Changes to a minibinder against a Psychroflexus thioredoxin domain

The target was a thioredoxin domain-containing protein from Psychroflexus.

Target sequence: MDYDEFKPMLQAKDEQTLYVFNFWATWCKPCVEELPYFEKINQRYDNVEVTFVSLDFSTKLNELVIPFANKYKLVSNILLLDDTRSFYWIPDVDENWSGAIPATLIFSKNERAFFEKAFTFEELESEIKNRLP

Starting minibinder: NNLRRIIRAYVINIKTAAEAIREYGDSIDEEVDAVLEEAESVVEALENGEGDEESLLEKVEKLLVEMMELYYEAVQ

Predicted complex (target, then binder):
């Protein structure tokens, strides 16, 4: 999908859900190492919705990204964002984002935080718990 | 100022992809090293205030595509 299709998903759909968007790619080892932590959050908290946004080429969805997700037993939402207008869409996601991955957007109707870092599980869980609706 | 941060982030992502390739062996190390050398020349130009920032951005965008293609070849 391109960014015009993706951008509407960055809106809180209800007041009871905390949304977590994790930007990753198969070539990003620190991203891959933290994927299980996000899965654990999604399993532990019914009011958290995790979405993994892959920045791999869209042509690699079926041959690489999906098999990779199956290998790591990802059951959360998976999207592939492929848009060459990075100077436009990266700052539109968050003005402080440089475009480096891993990166994570956490939001609800009342909360918003952006992190350009790799998490330990404890760090991730702390940020989630502080922002639960 | 925003362009410079994005250019630096591309170089970080290029290096991250290069590290992933090396986990698959050394068969394309010369191609990986060539892309890394070009990425480093962009960082040097940026630090020295040399060149046009929009041109430097286009260069690192192409270099990231090149490195990602090398990665996809390595994992097949």
């Amino acid at each position: 999908m391109d960014y015009d299709e993706f951008k509407p998903m960055l809106q809180a759909k209800d007041e009871q859900t905390l949304y977590v968007f994790n930007f990753w790619a198969t070539w990003c080892k620190p991203c891959v190492e933290e994927l299980p932590y996000f899965e654990k959050i999604n399993q532990r908290y019914d009011n958290v919705e995790v979405t993994f946004v892959s920045l791999d080429f869209s042509t690699k969805l079926n041959e690489l990204v999906i098999p990779f997700a199956n290998k790591y037993k990802l059951v959360s939402n998976i999207l592939l964002l492929d848009d060459t207008r990075s100077f436009y869409w990266i700052p539109d996601v968050d003005e402080n984002w440089s475009g480096a991955i891993p990166a994570t957007l956490i939001f609800s109707k009342n909360e918003r935080a952006f992190f350009e870092k790799a998490f330990t599980f404890e760090e991730l869980e702390s940020e989630i718990k502080n922002r639960l609706p | 100022n925003n362009l410079r941060r994005i250019i630096r982030a591309y170089v970080i992502n290029i290096k991250t992809a290069a590290e992933a390739i090396r986990e698959y062996g050394d068969s394309i190390d010369e191609e990986v090293d060539a892309v890394l050398e070009e990425a480093e020349s962009v960082v040097e130009a940026l630090e020295n205030g040399e060149g046009d920032e929009e041109s430097l951005l286009e260069k690192v965008e192409k270099l990231l595509v090149e490195m990602m293609e090398l990665y996809y070849e390595a994992v097949q």

All structures and shifts in binding described here were predicted by computation, not measured.

The first step put tyrosine in place of Glu23 and phenylalanine in place of Met68 in the binder, and the predicted effect on affinity was strongly detrimental. Tyr23 lay against target Lys29 but, being uncharged, could not keep the glutamate's salt bridge. Phe68 still met target Trp27 and Phe57 but lost the flexible methionine's contact with Asp56. Either loss could have mattered, and the starting sequence remained the working design.

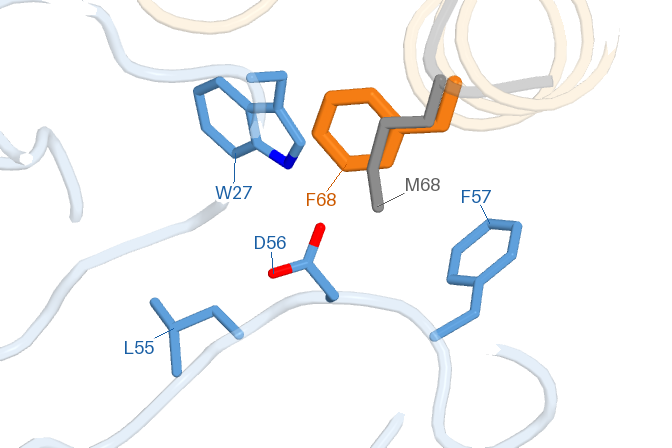
Phenylalanine in place of Met68 near target Trp27, Asp56 and Phe57, with the old side chain gray, the new one orange and target residues blue. These views use one predicted model apiece and draw its polar contacts as dashes; a bond that most other predictions lack is treated as absent in the text.

Next, serine in place of Asn13 and phenylalanine in place of Ala17 lowered predicted binding sharply. Asn13 had hydrogen-bonded to the target backbone at Gly99 and Ile101, and Ala17 had rested on target Trp27. The binder now sat differently, with Ser13 bonding to target Thr26 and the Trp27 backbone, and Phe17 against target Trp24, Thr26 and Val32. Losing a polar anchor, adding a bulky ring, or both probably displaced it.

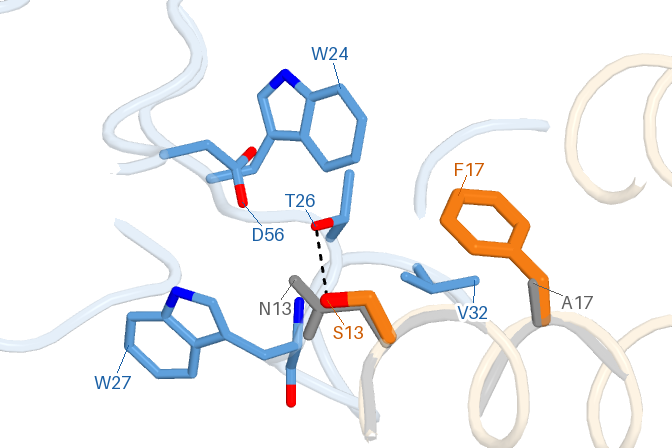
Serine in place of Asn13 and phenylalanine in place of Ala17 near target Trp24, Thr26, Trp27 and Val32, with the old binder overlaid on the new pose.

Threonine in place of Ala9, with phenylalanine in place of Met68, left a much weaker binder in the prediction. Ala9 had fitted against target Ser98, Gly99 and Ala100, where a branched side chain may lack room. The variant could not be placed reliably, so there were no new contacts to check that against.

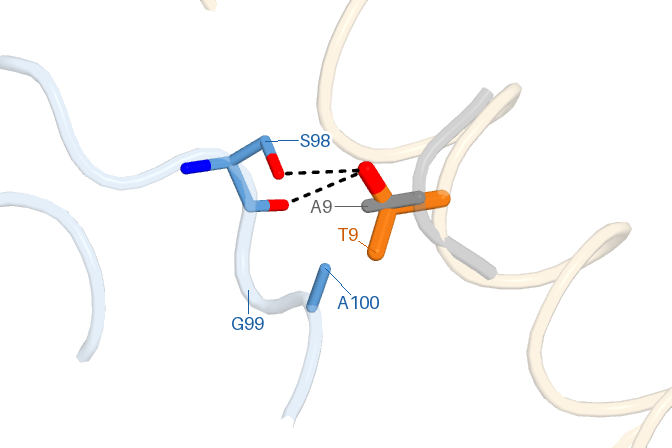
Threonine in place of Ala9, beside target Ser98, Gly99 and Ala100.

I read asparagine in place of Tyr10, with proline in place of Ala17, as a large loss for predicted binding. Asn10 kept a hydrogen bond to target Ser86, and Pro17 still touched target Trp27. However, binder Asn13 lost its bond to the target Ile101 backbone, and binder Ala20 came off Trp27. Proline lacks the amide hydrogen that a helix relies on, so it may have distorted the first helix.

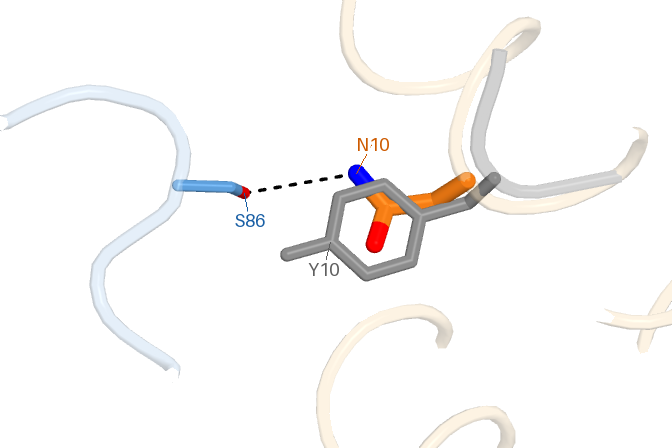
Asparagine in place of Tyr10, beside target Ser86.

Valine in place of Asn2 and phenylalanine in place of Tyr71 yielded a binder expected to grip about as firmly as the working design. Val2 settled on target Phe87 and Pro91, which asparagine had only grazed. Phe71, lacking the hydroxyl, gave up hydrogen bonding to target Thr26 but kept its ring against Thr26 and Trp27. The hydroxyl may have been dispensable, or the changes offset each other. Neither was kept.

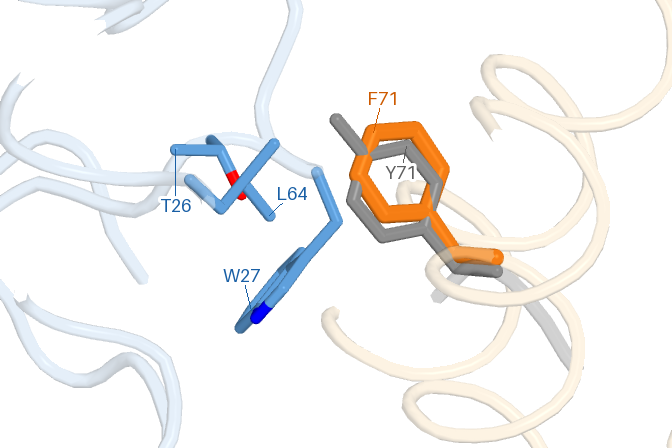
Phenylalanine in place of Tyr71, near target Thr26, Trp27 and Leu64.

For proline in place of Asn2 and asparagine in place of Glu69, the computed effect on affinity was strongly beneficial, and this became the working design. Pro2 rested on target Phe87, and binder Ile6 gained contact with target Ser86 and Ile90, although binder Tyr10 lost its hydrogen bond to Ser86. Proline is well tolerated at the start of a helix, where it may have offered a rigid, nonpolar surface. Position 69 only brushed target Phe57 before and after, but removing its charge could also have contributed.

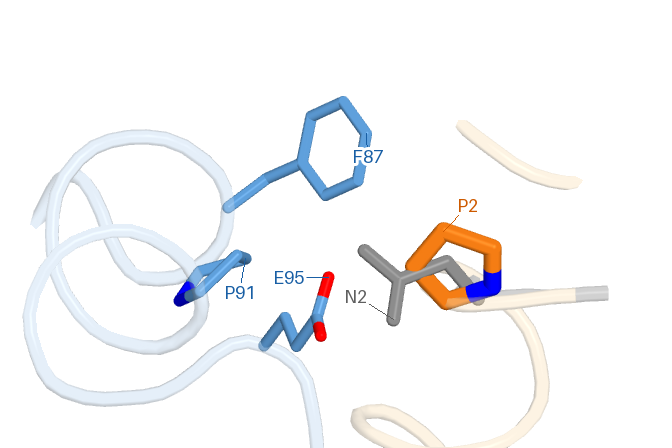
Proline in place of Asn2, near target Phe87, Pro91 and Glu95.

In the following step, threonine in place of Ile6 and glutamate in place of Gln76 lowered modelled binding. Ile6 had nestled among target Ser86, Phe87, Ile90 and Pro91. The smaller, polar threonine exchanged that packing for a hydrogen bond to the target Ser98 backbone, probably a poor trade. At the binder's tail, Glu76 formed a salt bridge with target Lys60 but also approached the like charge of target Glu63.

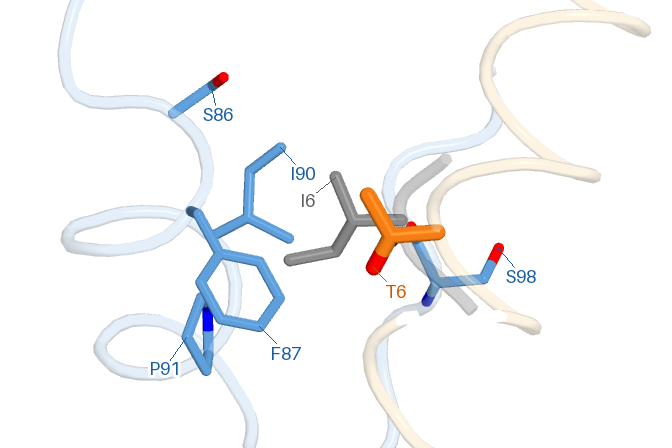
Threonine in place of Ile6, among target Ser86, Phe87, Ile90, Pro91 and Ser98.

Methionine in place of Ala9 and glutamine in place of Glu61 left a binder predicted to be far weaker, with no dependable placement on the target. Glu61, in the third helix, had hydrogen-bonded to the side chain and backbone of target Ser86. Glutamine might have disturbed that arrangement, or the long methionine might have crowded the target loop from Ser98 to Ala100.

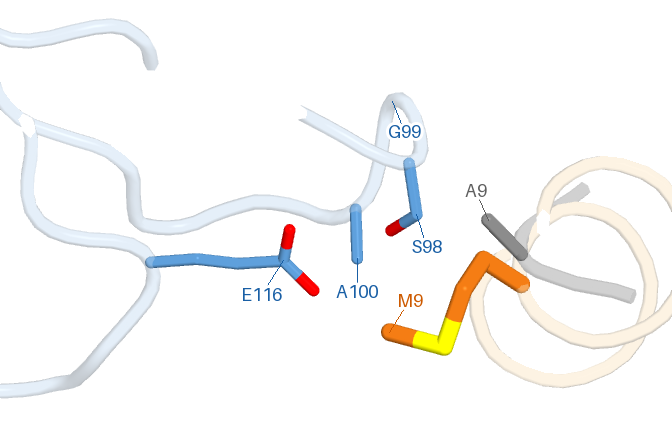
Methionine in place of Ala9, near target Ser98, Gly99, Ala100 and Glu116.

As I saw it, tyrosine in place of Asn13 with phenylalanine in place of Met68 was a heavy loss for computed binding. Tyr13 kept the bond to the target Gly99 backbone but not to Ile101, suggesting that the compact amide suited this loop better. Phe68 again lacked contact with target Asp56. It had appeared only alongside other changes, so its own cost was unresolved.

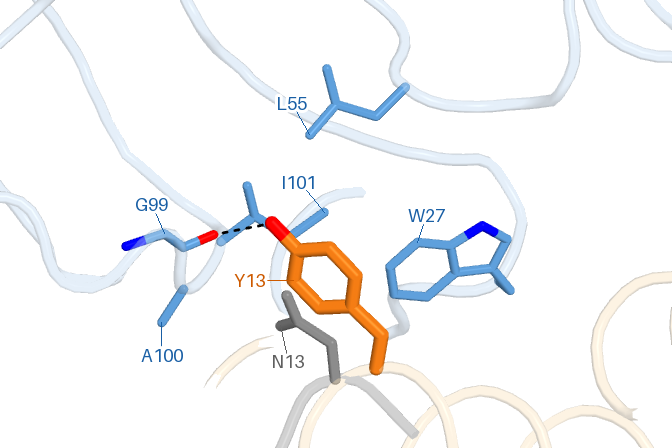
Tyrosine in place of Asn13, near target Trp27, Gly99 and Ile101.

Valine in place of Ile6 and phenylalanine in place of Tyr72 gave a binder expected to hold the target far less firmly than the working design. Its bound position was uncertain. Tyr72 had hydrogen-bonded to target Asp56 and the Phe57 backbone while lying against Lys60 and Leu64. Phenylalanine has no hydroxyl for those bonds, and valine has less reach toward the target's Phe87 patch, so either change was a plausible cause.

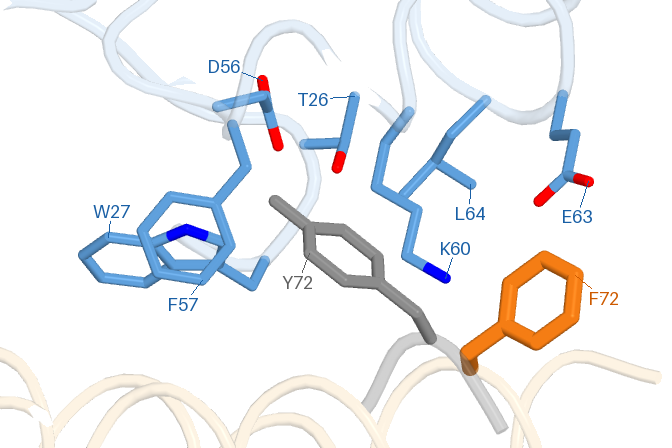
Phenylalanine in place of Tyr72, near target Asp56, Phe57, Lys60 and Leu64.

With valine in place of Pro2 and glycine in place of Glu61, the expected effect on affinity was severely detrimental. Val2 lost the proline's contact with target Phe87, and Gly61 had no side chain to bond with target Ser86. Binder Ile6 also slipped off target Ile90 and Pro91. This end of the interface appeared to loosen, perhaps partly because glycine favors helices poorly.

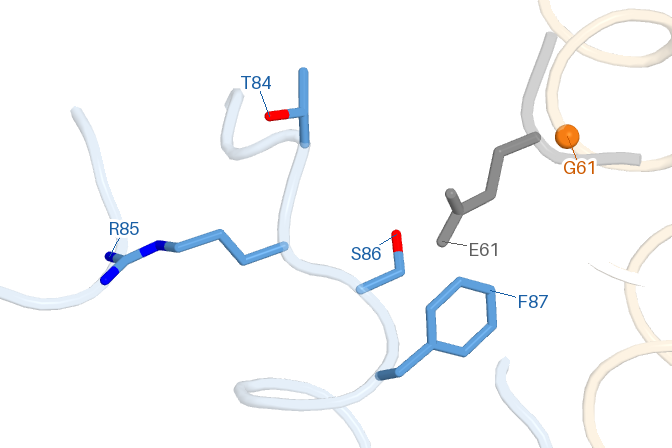
Glycine in place of Glu61, near target Thr84, Arg85, Ser86 and Phe87.

Then arginine in place of Leu3 and histidine in place of Tyr10 raised predicted binding, and both entered the working design. Arg3 lay on target Phe87 as leucine had, while His10 only skimmed target Ser86 and Ile90, where tyrosine had packed. Binder Leu57 gained contact with Phe87, and binder Ile6 lost contact with Ser86. Arginine can pair favorably with an aromatic ring, but the contacts did not clearly explain the gain.

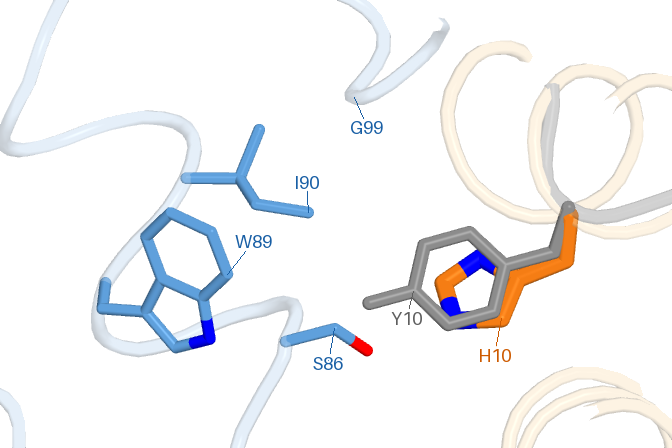
Histidine in place of Tyr10, near target Ser86, Trp89 and Ile90.

Glycine in place of Ala9 and alanine in place of Val65 left a binder predicted to be about equally good, and neither was adopted. Gly9 made only faint contact with target Ser98 and Ala100, while binder Ile12 picked up Ala100. Ala65 still reached target Phe57. Set beside the threonine and methionine steps, this suggested that position 9 tolerated shrinking better than growing.

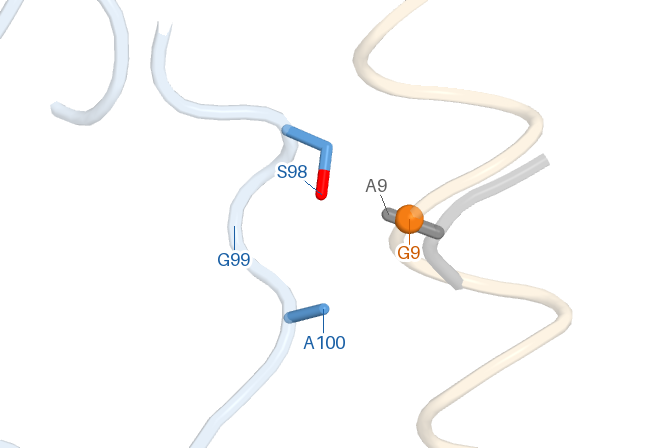
Glycine in place of Ala9, beside target Ser98, Gly99 and Ala100.

I took lysine in place of Ile12, with serine in place of Ala20, to be a non-event for modelled binding. Position 12 went from no consistent contact to grazing target Ala100. Ser20 stayed against target Trp27 and added a hydrogen bond to its backbone, while binder Tyr71 lost its bond to the side chain of target Thr26. The working design stood.

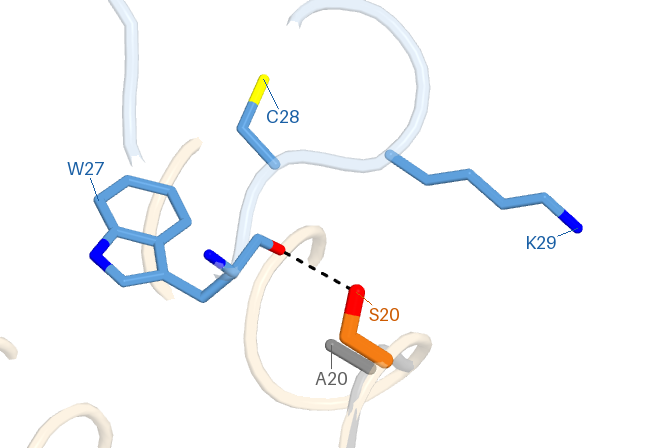
Serine in place of Ala20, near target Trp27, Cys28 and Lys29.

Tryptophan in place of Arg3 and valine in place of Tyr71 produced a binder computed to grip much less firmly than the working design. Trp3 maintained contact with target Phe87, though binder Ile6 came off target Ile90. Val71 touched target Trp27 but lost packing and hydrogen bonding with Thr26. Since phenylalanine had been tolerated at position 71, the missing ring was a likely cause, without ruling out the bulky tryptophan.

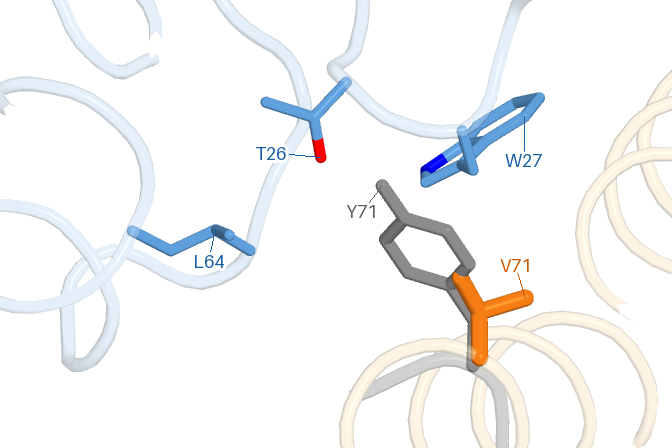
Valine in place of Tyr71, near target Thr26, Trp27 and Leu64.

From serine in place of Ala20 and serine in place of Ala34, essentially no effect on affinity was expected, and they were not carried forward. Ser20 rested on target Trp27 like alanine, this time without the backbone hydrogen bond. Position 34, in the second helix, had no lasting contact with the target in either form.

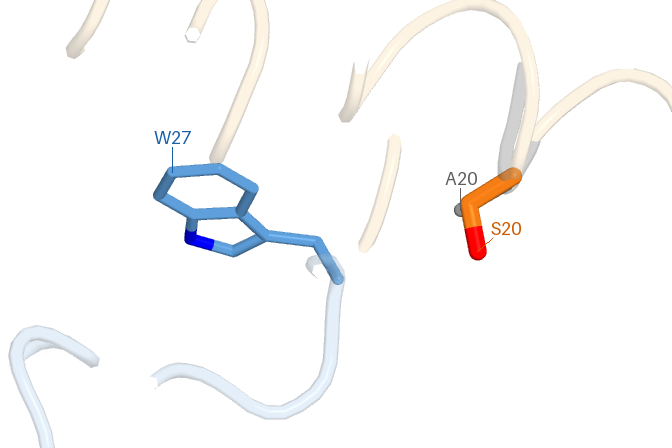
Serine in place of Ala20, beside target Trp27.

Glutamate in place of Tyr24 and alanine in place of Val65 kept predicted binding roughly steady, so the working design was unchanged. Neither residue at position 24 engaged the target consistently, and Ala65 again preserved contact with target Phe57. Binder Tyr71 lost its bond to the target Thr26 side chain, with no evident net cost.

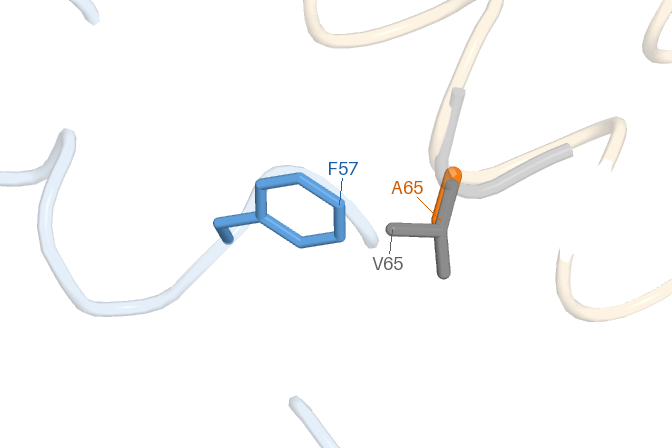
Alanine in place of Val65, beside target Phe57.

The best design overall carried proline in place of Asn2, arginine in place of Leu3, histidine in place of Tyr10 and asparagine in place of Glu69. It was predicted to bind far better than the start, and its interface was modelled with confidence.

Final sequence: NPRRRIIRAHVINIKTAAEAIREYGDSIDEEVDAVLEEAESVVEALENGEGDEESLLEKVEKLLVEMMNLYYEAVQ

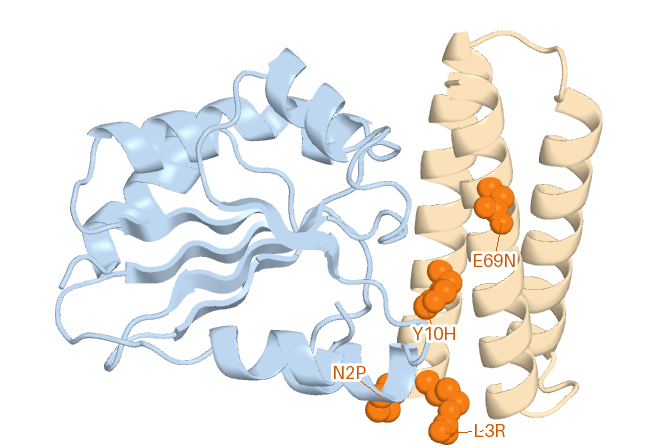
The whole final complex, with the target pale blue, the binder pale orange and side chains that differ from the start shown as orange spheres.

Because changes came in pairs, the preferences at single positions were inferences. Around target Phe87, Ile90 and Pro91, the predictions favored proline at binder position 2 and a full-sized nonpolar isoleucine at 6, with arginine at 3 accompanied by histidine at 10. They also favored keeping binder Glu61 bonded to target Ser86. The target loop from Ser98 to Ile101 was best matched by alanine or glycine at 9 and a backbone-bonding asparagine at 13.

Around target Trp27 and Phe57, the predictions favored small binder residues at 17 and 20, flexible methionine at 68, an aromatic ring at 71 and a tyrosine at 72 able to bond with target Asp56. Nearby, binder Glu23 supplied the countercharge to target Lys29. Binder positions 12, 24, 34 and 65 tolerated the changes tried. The predictions argued against extra bulk at 9, 13, 17 or 68, proline in mid-helix, and trimming the side chains at 6, 13, 61 or 72 or the ring at 71.